# Side-chain swaps in a helical minibinder against Nuf2

The starting design is a 68-residue minibinder whose two helices lie against the kinetochore protein Nuf2 N-terminal domain-containing protein of Rubroshorea leprosula. All structures and binding effects here are computed, not measured.

Target sequence: MSKFEYPILSRADIIIILKQSQIAEVKEGDLKNPNPDFVADLYTRLLIHLDALHEYASLILSVESAKSVEKEYKGLKAKLSDGAVQDKSLEPKLVERQGKVEQLDKLRSQLEKERDLKFEESTKEFNNVKMEVESKRRNLEARQKKVEDVVAEVDAITSKMNMVKESGGVKVQELVGRCEEIDQQV

Starting binder: SKKEKLKELLEPLKELKKKFREFAKEFLQEFFNSGNEEDKEEAQKDYSEMEIKIISNFLQLIERIKKF

A model of the two together, with the target as the first chain:
């Protein structure tokens, strides 16, 4: 299969994986009928998560490169030992390579520590964005509720106005009818 | 190799990041620039289908990278 072609997941699987990955909690309706706020929120979360994953993968590659170089140096050191070369002119080169192995091991340890710190920072950043989005969602929900309350109040006022209008219309019809009755008597 | 497999996943990751930004921008522009409700509903439907595909690729790429 092509490395750029993955099977399309069901909406149910997407919801489960997003929750398990701590990226977002979404509903099927959100995926079926996305609105702009949902799209902006979800894609922001995905982009932040992608950036964190890219940094993590880059650190893993750096660590694997350091391990590969360390393995190569250990192999070369073993070959020199097997060769039984006792020439003093070669001893400085062995000491230099041993020093490089030590430097690479320290770099590897430093990169692993940086990987762990960046992963922790990325996790914190993701959680902070998640909290910000949840706060904005609650604010939006509160504003939506205020709009719903105003709409309900307008509907109630409209119903009242219609009832008054109907009552007035009935009174006008009654008055017109009485005027017509009076006109006929004359 | 493990290193080469991981490198092969990083290039799609960069491209997917670009596609996410372009997709979100295009949807928001089309949705807000639409003058009637029918056009907005069509935009939602079109992007809902593309959204599922993009998210599916993203999630499965993440799972492959996490295995390293």
């Amino acid at each position: 299969m092509s490395k750029f072609e993955y099977p399309i997941l069901s909406r149910a699987d997407i919801i489960i994986i997003l929750k398990q990955s701590q990226i977002a909690e979404v509903k099927e309706g959100d995926l079926k009928n996305p609105n702009p706020d949902f799209v902006a929120d979800l894609y922001t979360r995905l982009l932040i998560h992608l950036d964190a994953l890219h940094e993590y993968a880059s650190l893993i590659l750096s660590v694997e490169s350091a391990k590969s170089v360390e393995k190569e140096y250990k192999g070369l050191k073993a070959k020199l030992s097997d060769g039984a070369v006792q020439d003093k002119s070669l001893e400085p080169k062995l000491v230099e390579r041993q020093g490089k192995v030590e430097q690479l091991d320290k770099l590897r340890s430093q990169l692993e520590k940086e990987r762990d710190l960046k992963f922790e920072e990325s996790t914190k950043e993701f959680n902070n964005v998640k909290m910000e989005v949840e706060s904005k969602r609650r604010n939006l929900e509160a504003r939506q509720k205020k709009v719903e309350d105003v709409v309900a109040e307008v509907d109630a006022i409209t119903s009242k106005m219609n009832m008054v209008k109907e009552s007035g219309g009935v009174k006008v019809q009654e008055l017109v009818g009485r005027c017509e009755e009076i006109d006929q008597q004359v | 190799s493990k290193k080469e497999k991981l490198k092969e996943l990083l290039e799609p990751l960069k491209e997917l990041k670009k596609k996410f930004r372009e997709f979100a921008k295009e949807f928001l522009q089309e949705f807000f620039n639409s003058g009637n409700e029918e056009d907005k509903e069509e935009a939602q439907k079109d992007y809902s289908e593309m959204e599922i595909k993009i998210i599916s690729n993203f999630l499965q790429l993440i799972e492959r990278i996490k295995k390293f």

Binder helix 1 follows a largely hydrophobic track from target Leu61 past Leu50 and Tyr43 to Pro36, with binder Lys17 forming a salt bridge to target Asp51. Helix 2 covers target Ile14, Leu46 and Leu53 and hydrogen-bonds to the backbone of the target loops around Tyr6 and Lys32.

## L6Y, K14Q and L59I

Under L6Y, K14Q and L59I, the interface is predicted to become weaker. In the starting design, binder Leu6 rests on target Ile60 and Leu61, binder Lys14 has no steady partner, and binder Leu59 nestles among target Leu9, Ile14, Ile17 and Leu18.

The variant cannot be placed reliably, so its contacts are unknown. A bulky tyrosine or a β-branched isoleucine may fit a leucine site poorly. The starting design remains the running best.

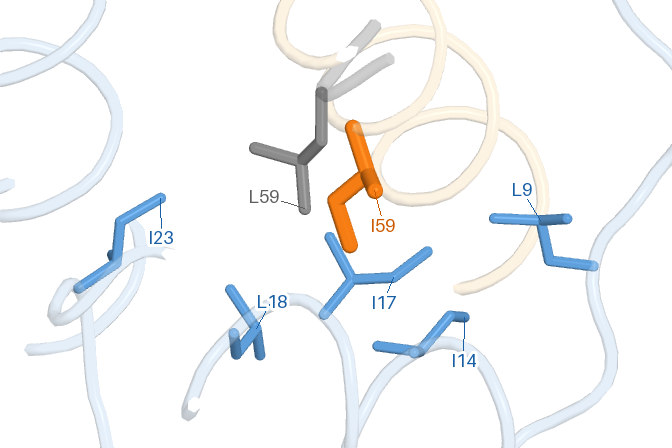
L59I beside target Leu9, Ile14, Ile17 and Leu18, with the old side chain gray, the new one orange and target residues blue. Only one of the repeated predictions is pictured each time, with dashes for its possible hydrogen bonds; a bond that most other predictions lack is treated as absent in the text.

## K7R, R21M and F58Q

Consider K7R, R21M and F58Q, which together worsen predicted binding. Beforehand, binder Lys7 touches target Leu61, binder Arg21 touches target Leu47, and binder Phe58 sits against target Leu46, His49 and Leu50.

Again no dependable pose emerges. Putting a polar amide into the ring's greasy site is a plausible cause, though it is not tested alone. The swaps are dropped.

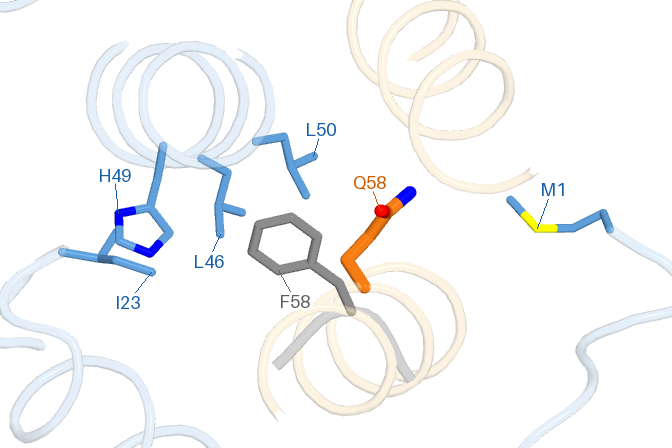
F58Q with target Ile23, Leu46, His49 and Leu50.

## I62R

Once I62R is introduced, the modelled interaction strengthens greatly. Binder Ile62 touches only target Leu53, whereas the arginine keeps that contact and hydrogen-bonds to target Ser21. Its aliphatic stem and polar tip seem to suit a spot where hydrophobic surface borders a hydroxyl.

Elsewhere, binder Arg21 gains a salt bridge to target Glu125. I62R is carried forward.

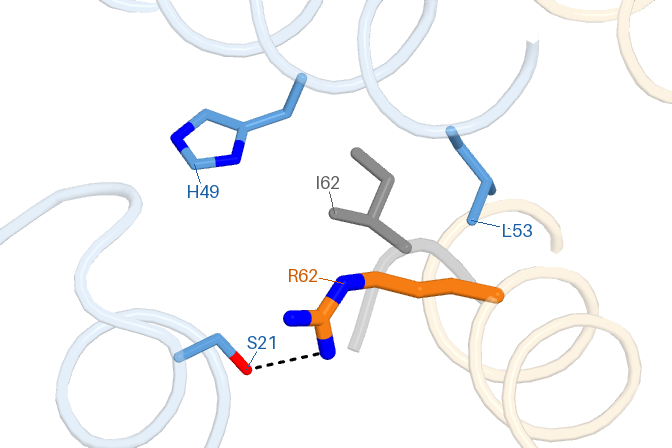
I62R with target Ser21, His49 and Leu53.

## I55Y and R62D

After I55Y and R62D, the binder is expected to bind far more loosely. Binder Asp62 hydrogen-bonds to target His49 but lacks the arginine's link to target Ser21. Binder Tyr55 adds target Leu31 and Leu42 to the isoleucine's partners, Ile14 and Leu46.

The short acid may undo the arginine's benefit, and tyrosine may crowd a nonpolar pocket despite touching more of it. Neither is kept.

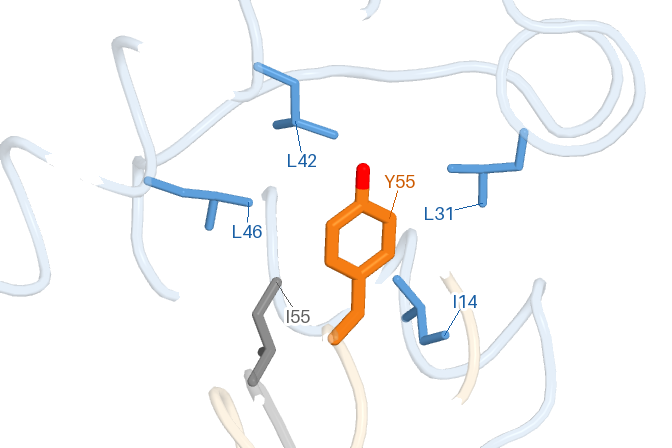
I55Y with target Ile14, Leu31, Leu42 and Leu46.

## L28F and N57F

The binder with L28F and N57F is predicted to outbind the running best. Binder Phe28 stays on target Pro36 and exchanges target Val133 for Val39 and Ala40. Binder Phe57 gives up the asparagine's hydrogen bond to the backbone of target Tyr6 and lies against both target Phe4 and Tyr6.

Either ring could help by burying more nonpolar surface. Both are carried forward.

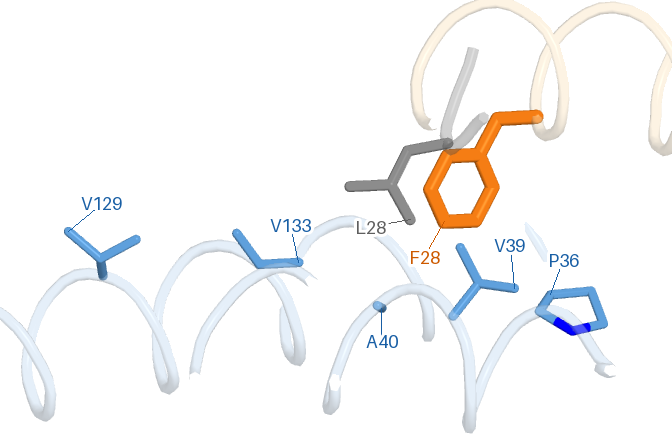
L28F with target Pro36, Val39, Ala40 and Val133.

## F20I, F31Y and I55L

With F20I, F31Y and I55L, binding is expected to increase relative to the running best. Binder Ile20 retains target Tyr43 and Leu46 and adds Leu47. Binder Tyr31 meets target Pro36, as the phenylalanine does. Binder Leu55 reaches target Leu42 as well as Ile14 and Leu46.

The aliphatic side chains may fit this leucine-rich helix more closely, but the credit cannot be divided. All three are kept.

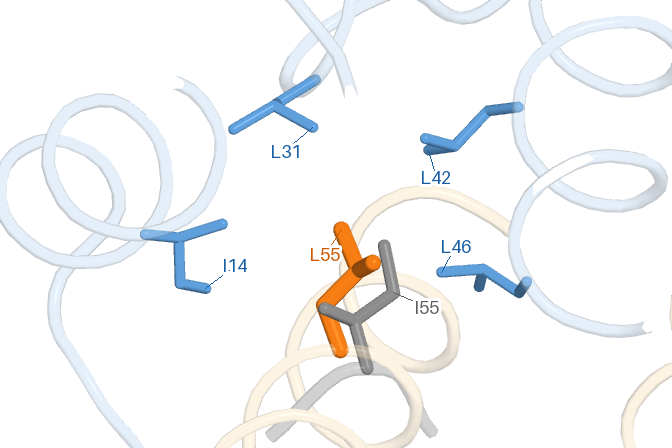
I55L with target Ile14, Leu31, Leu42 and Leu46.

## E8W and P12F

Under E8W and P12F, the computed interface becomes neither stronger nor weaker. Binder position 8 has no lasting contact either way. Binder Phe12 extends the proline's contact with target Phe4 to Met1 and Lys3, while binder Leu13 leaves target Leu50.

Covering the target's possibly mobile N-terminus may be worth little. The running best stands.

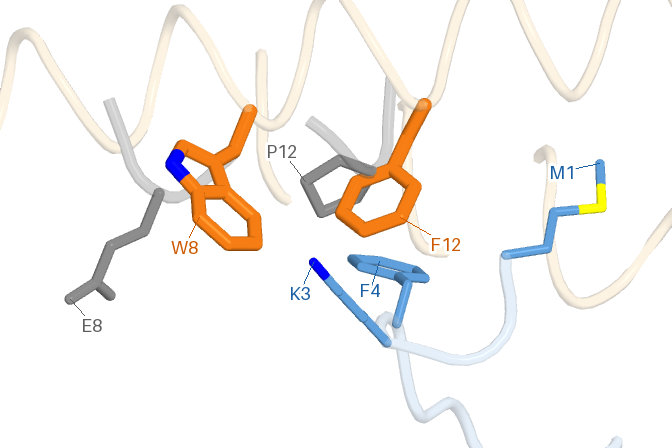
P12F and E8W with target Met1, Lys3 and Phe4.

## K7R

Consider K7R alone, which leaves predicted binding about the same. Lysine and arginine both lean on target Leu61, presumably through their similar aliphatic stems. This points suspicion for the earlier triple swap toward F58Q or R21M, although the background has since changed. Binder Lys7 stays.

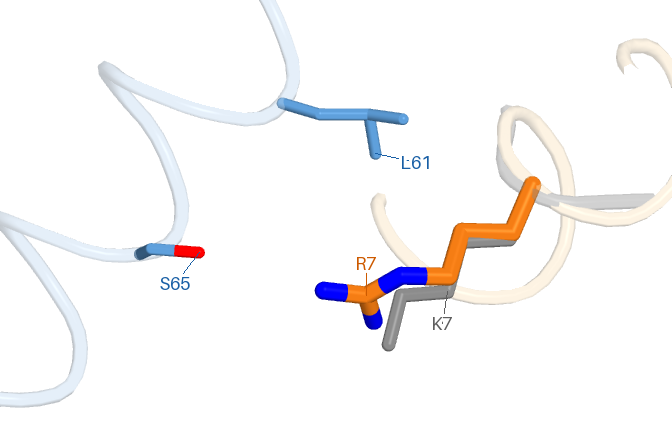
K7R with target Leu61 and Ser65.

## K3E and F57N

Once K3E and F57N are introduced, the modelled interaction persists essentially unaltered. Binder Glu3 touches target Leu61 in place of the lysine's hydrogen bond to target Ser65. Binder Asn57 holds on to target Phe4 and Tyr6 and recovers the bond to the latter's backbone.

The ring at binder position 57 thus looks dispensable, which hints, without proof, that L28F drives the earlier gain. Neither swap is adopted.

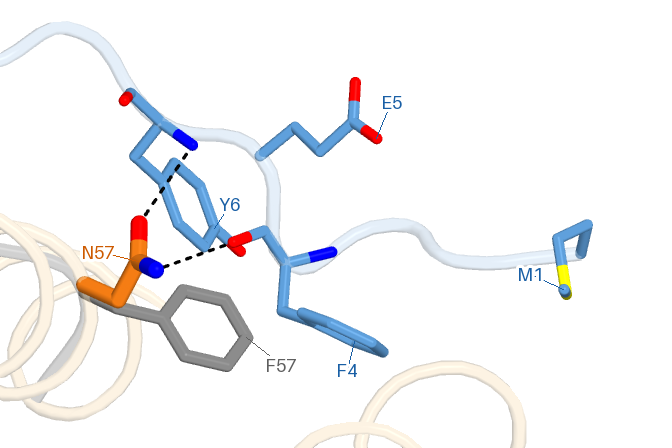
F57N with target Met1, Phe4, Glu5 and Tyr6.

## F23M and R64M

After F23M and R64M, the binder is predicted to bind much as before. Binder Phe23 touches target Tyr43, and binder Arg64 hydrogen-bonds to target Tyr6, but neither methionine finds a stable partner.

Those contacts may be peripheral, or binder Arg21 and Ala24 may compensate as they settle onto target Tyr43. The running best is unchanged.

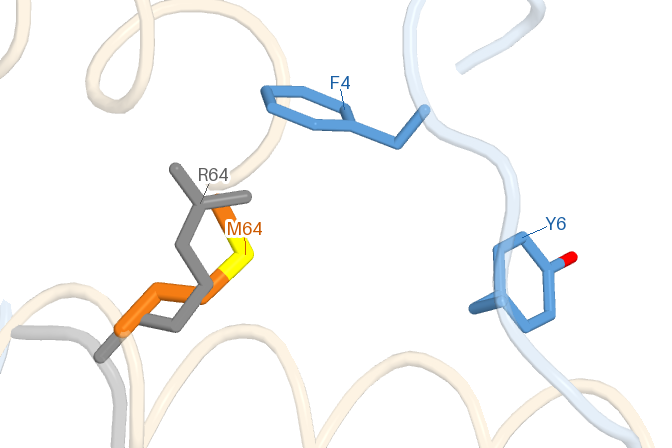
R64M with target Phe4 and Tyr6.

## L6I, K19T and L61N

The binder with L6I, K19T and L61N is predicted to underperform the running best by a wide margin. Binder Ile6 keeps target Ala57, Ile60 and Leu61, and binder Thr19 gains target Phe4. Binder position 61 only grazes target Tyr6, before and after.

The contacts do not explain the loss. Each new residue is less helix-friendly than the one it replaces, so the binder's own fold may suffer. The swaps are discarded.

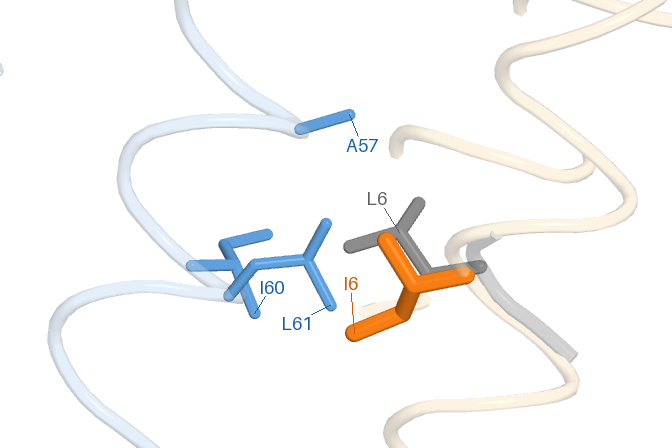
L6I with target Ala57, Ile60 and Leu61, the old binder superposed on the new pose.

## L6A, F28I and L55V

With L6A, F28I and L55V, binding is expected to decrease relative to the running best. Binder Ala6 loses target Ala57, binder Ile28 loses target Val39 and Ala40, and binder Val55 loses target Leu42 and Leu46.

Every side chain shrinks, probably leaving hydrophobic sites underfilled, though their individual costs are unknown. None is retained.

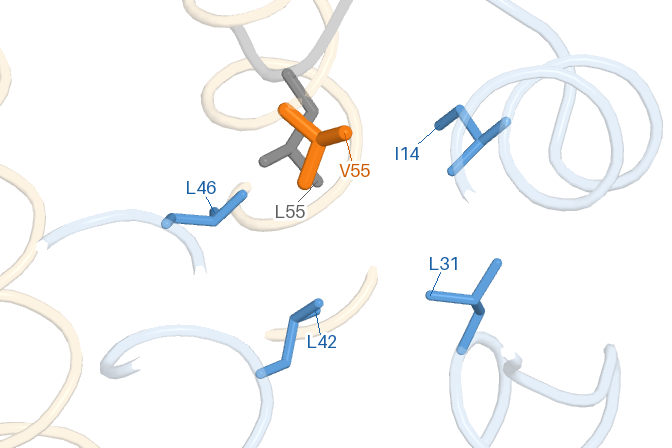
L55V with target Ile14, Leu31, Leu42 and Leu46.

## S48W and K53F

Under S48W and K53F, the modelled interface becomes weaker. Binder Ser48 hydrogen-bonds to target Arg11 and the backbone of target Leu31 and Lys32, whereas tryptophan merely rests against that arginine. Binder position 53 touches target Ile8 either way.

Losing a small hydroxyl that fits close to the loop is the likelier cause. Both swaps are set aside.

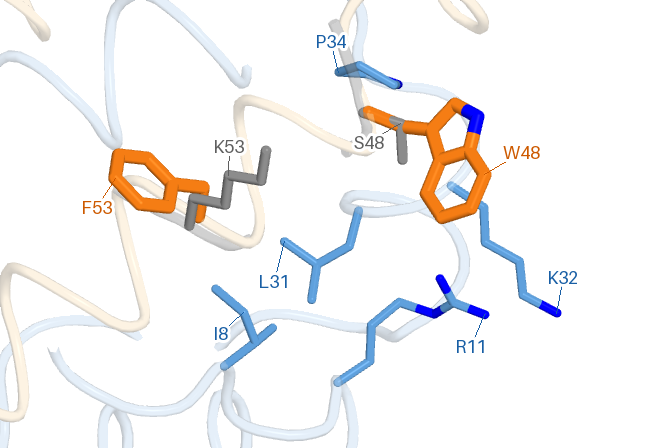
S48W and K53F with target Ile8, Arg11, Leu31 and Lys32.

## E51M and Q60F

Consider E51M and Q60F, which together improve predicted binding. Binder Glu51 holds a charge beside target Leu31, Pro34 and Tyr43. Methionine instead lies among target Pro34, Phe38, Val39, Leu42 and Tyr43, where a flexible nonpolar chain should be easier to bury.

Binder Phe60 stays on target Tyr6 and gains Phe4, giving up target Leu9 and a hydrogen bond to the backbone of target Pro7. Either swap may contribute, and both are carried forward.

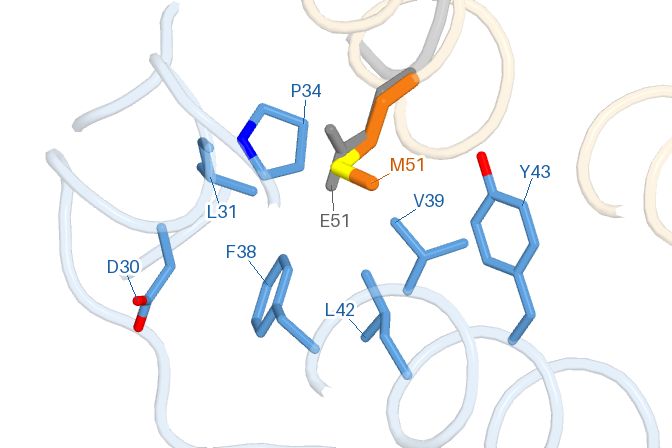
E51M with target Pro34, Phe38, Val39, Leu42 and Tyr43.

## F60Y

Once F60Y is introduced, the computed interaction holds about steady. Either ring lies against target Phe4 and Tyr6, and the added hydroxyl finds no hydrogen-bond partner on the target. Binder Phe60 stays.

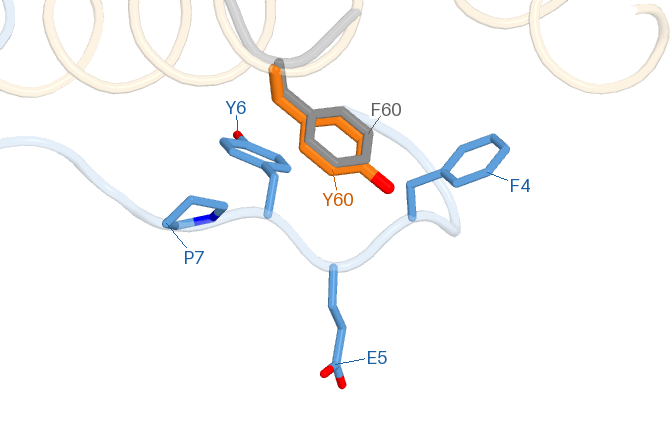
F60Y with target Phe4, Glu5, Tyr6 and Pro7.

## F32V and F60W

After F32V and F60W, the binder is expected to bind about as before. Binder Val32 loses the phenylalanine's contact with target Pro36, while binder Trp60 adds target Pro7 to Phe4 and Tyr6.

Both changes may be minor, or they may cancel. Neither is kept.

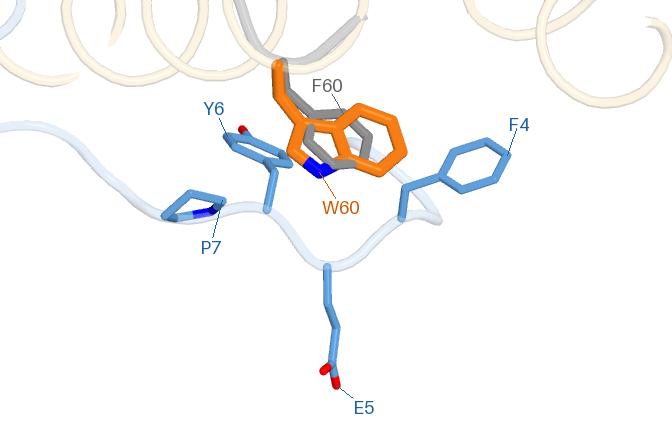
F60W with target Phe4, Glu5, Tyr6 and Pro7.

## Y47H, I52K and F57L

The binder with Y47H, I52K and F57L roughly matches the running best in predicted binding. Binder His47 preserves the hydrogen bond to target Tyr43 but loses Val39, and binder Leu57 trades target Phe4 for Met1. Binder Lys52 leaves target Ile14 and Leu31 and brings a like charge close to target Arg11.

A new salt bridge from binder Glu49 to that arginine may offset the repulsion. The swaps are not adopted.

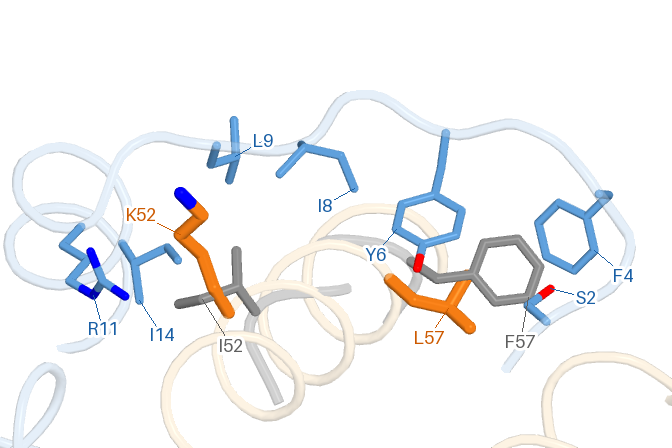
I52K and F57L with target Phe4, Tyr6, Ile8, Arg11 and Ile14.

## The final design and what the target wants

The overall best combines F20I, L28F, F31Y, E51M, I55L, N57F, Q60F and I62R. It is predicted to bind far better than the start, with a confidently modelled interface.

Final binder: SKKEKLKELLEPLKELKKKIREFAKEFFQEYFNSGNEEDKEEAQKDYSEMMIKILSFFLFLRERIKKF

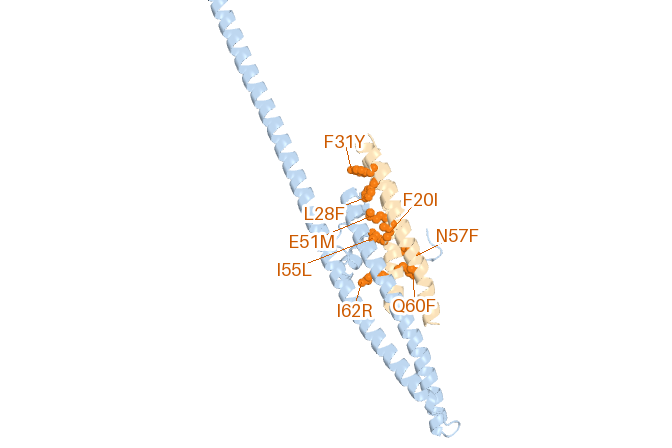
The final complex, with the target pale blue, the binder pale orange and side chains that differ from the start as orange spheres.

The predictions most clearly favor arginine at binder position 62, spanning target Leu53 and Ser21. Grouped swaps suggest well-fitted hydrophobic side chains along the target helix from Pro36 to Leu50: binder Ile20, Phe28, Met51, Leu55 and Phe58. They also support keeping binder Leu6 and Leu59 in their nonpolar sites and binder Ser48 against the target's loop backbone.

Near target Phe4 and Tyr6 there is more latitude. Binder position 60 accepts phenylalanine, tyrosine or tryptophan, and position 57 tolerates asparagine or leucine in place of its ring.

With the caveat that these changes come in groups, the predictions favor avoiding an acid at binder position 62, a polar residue at 58, bulk at 48, tyrosine or valine at 55, and combinations that shrink hydrophobic anchors or may weaken the helices.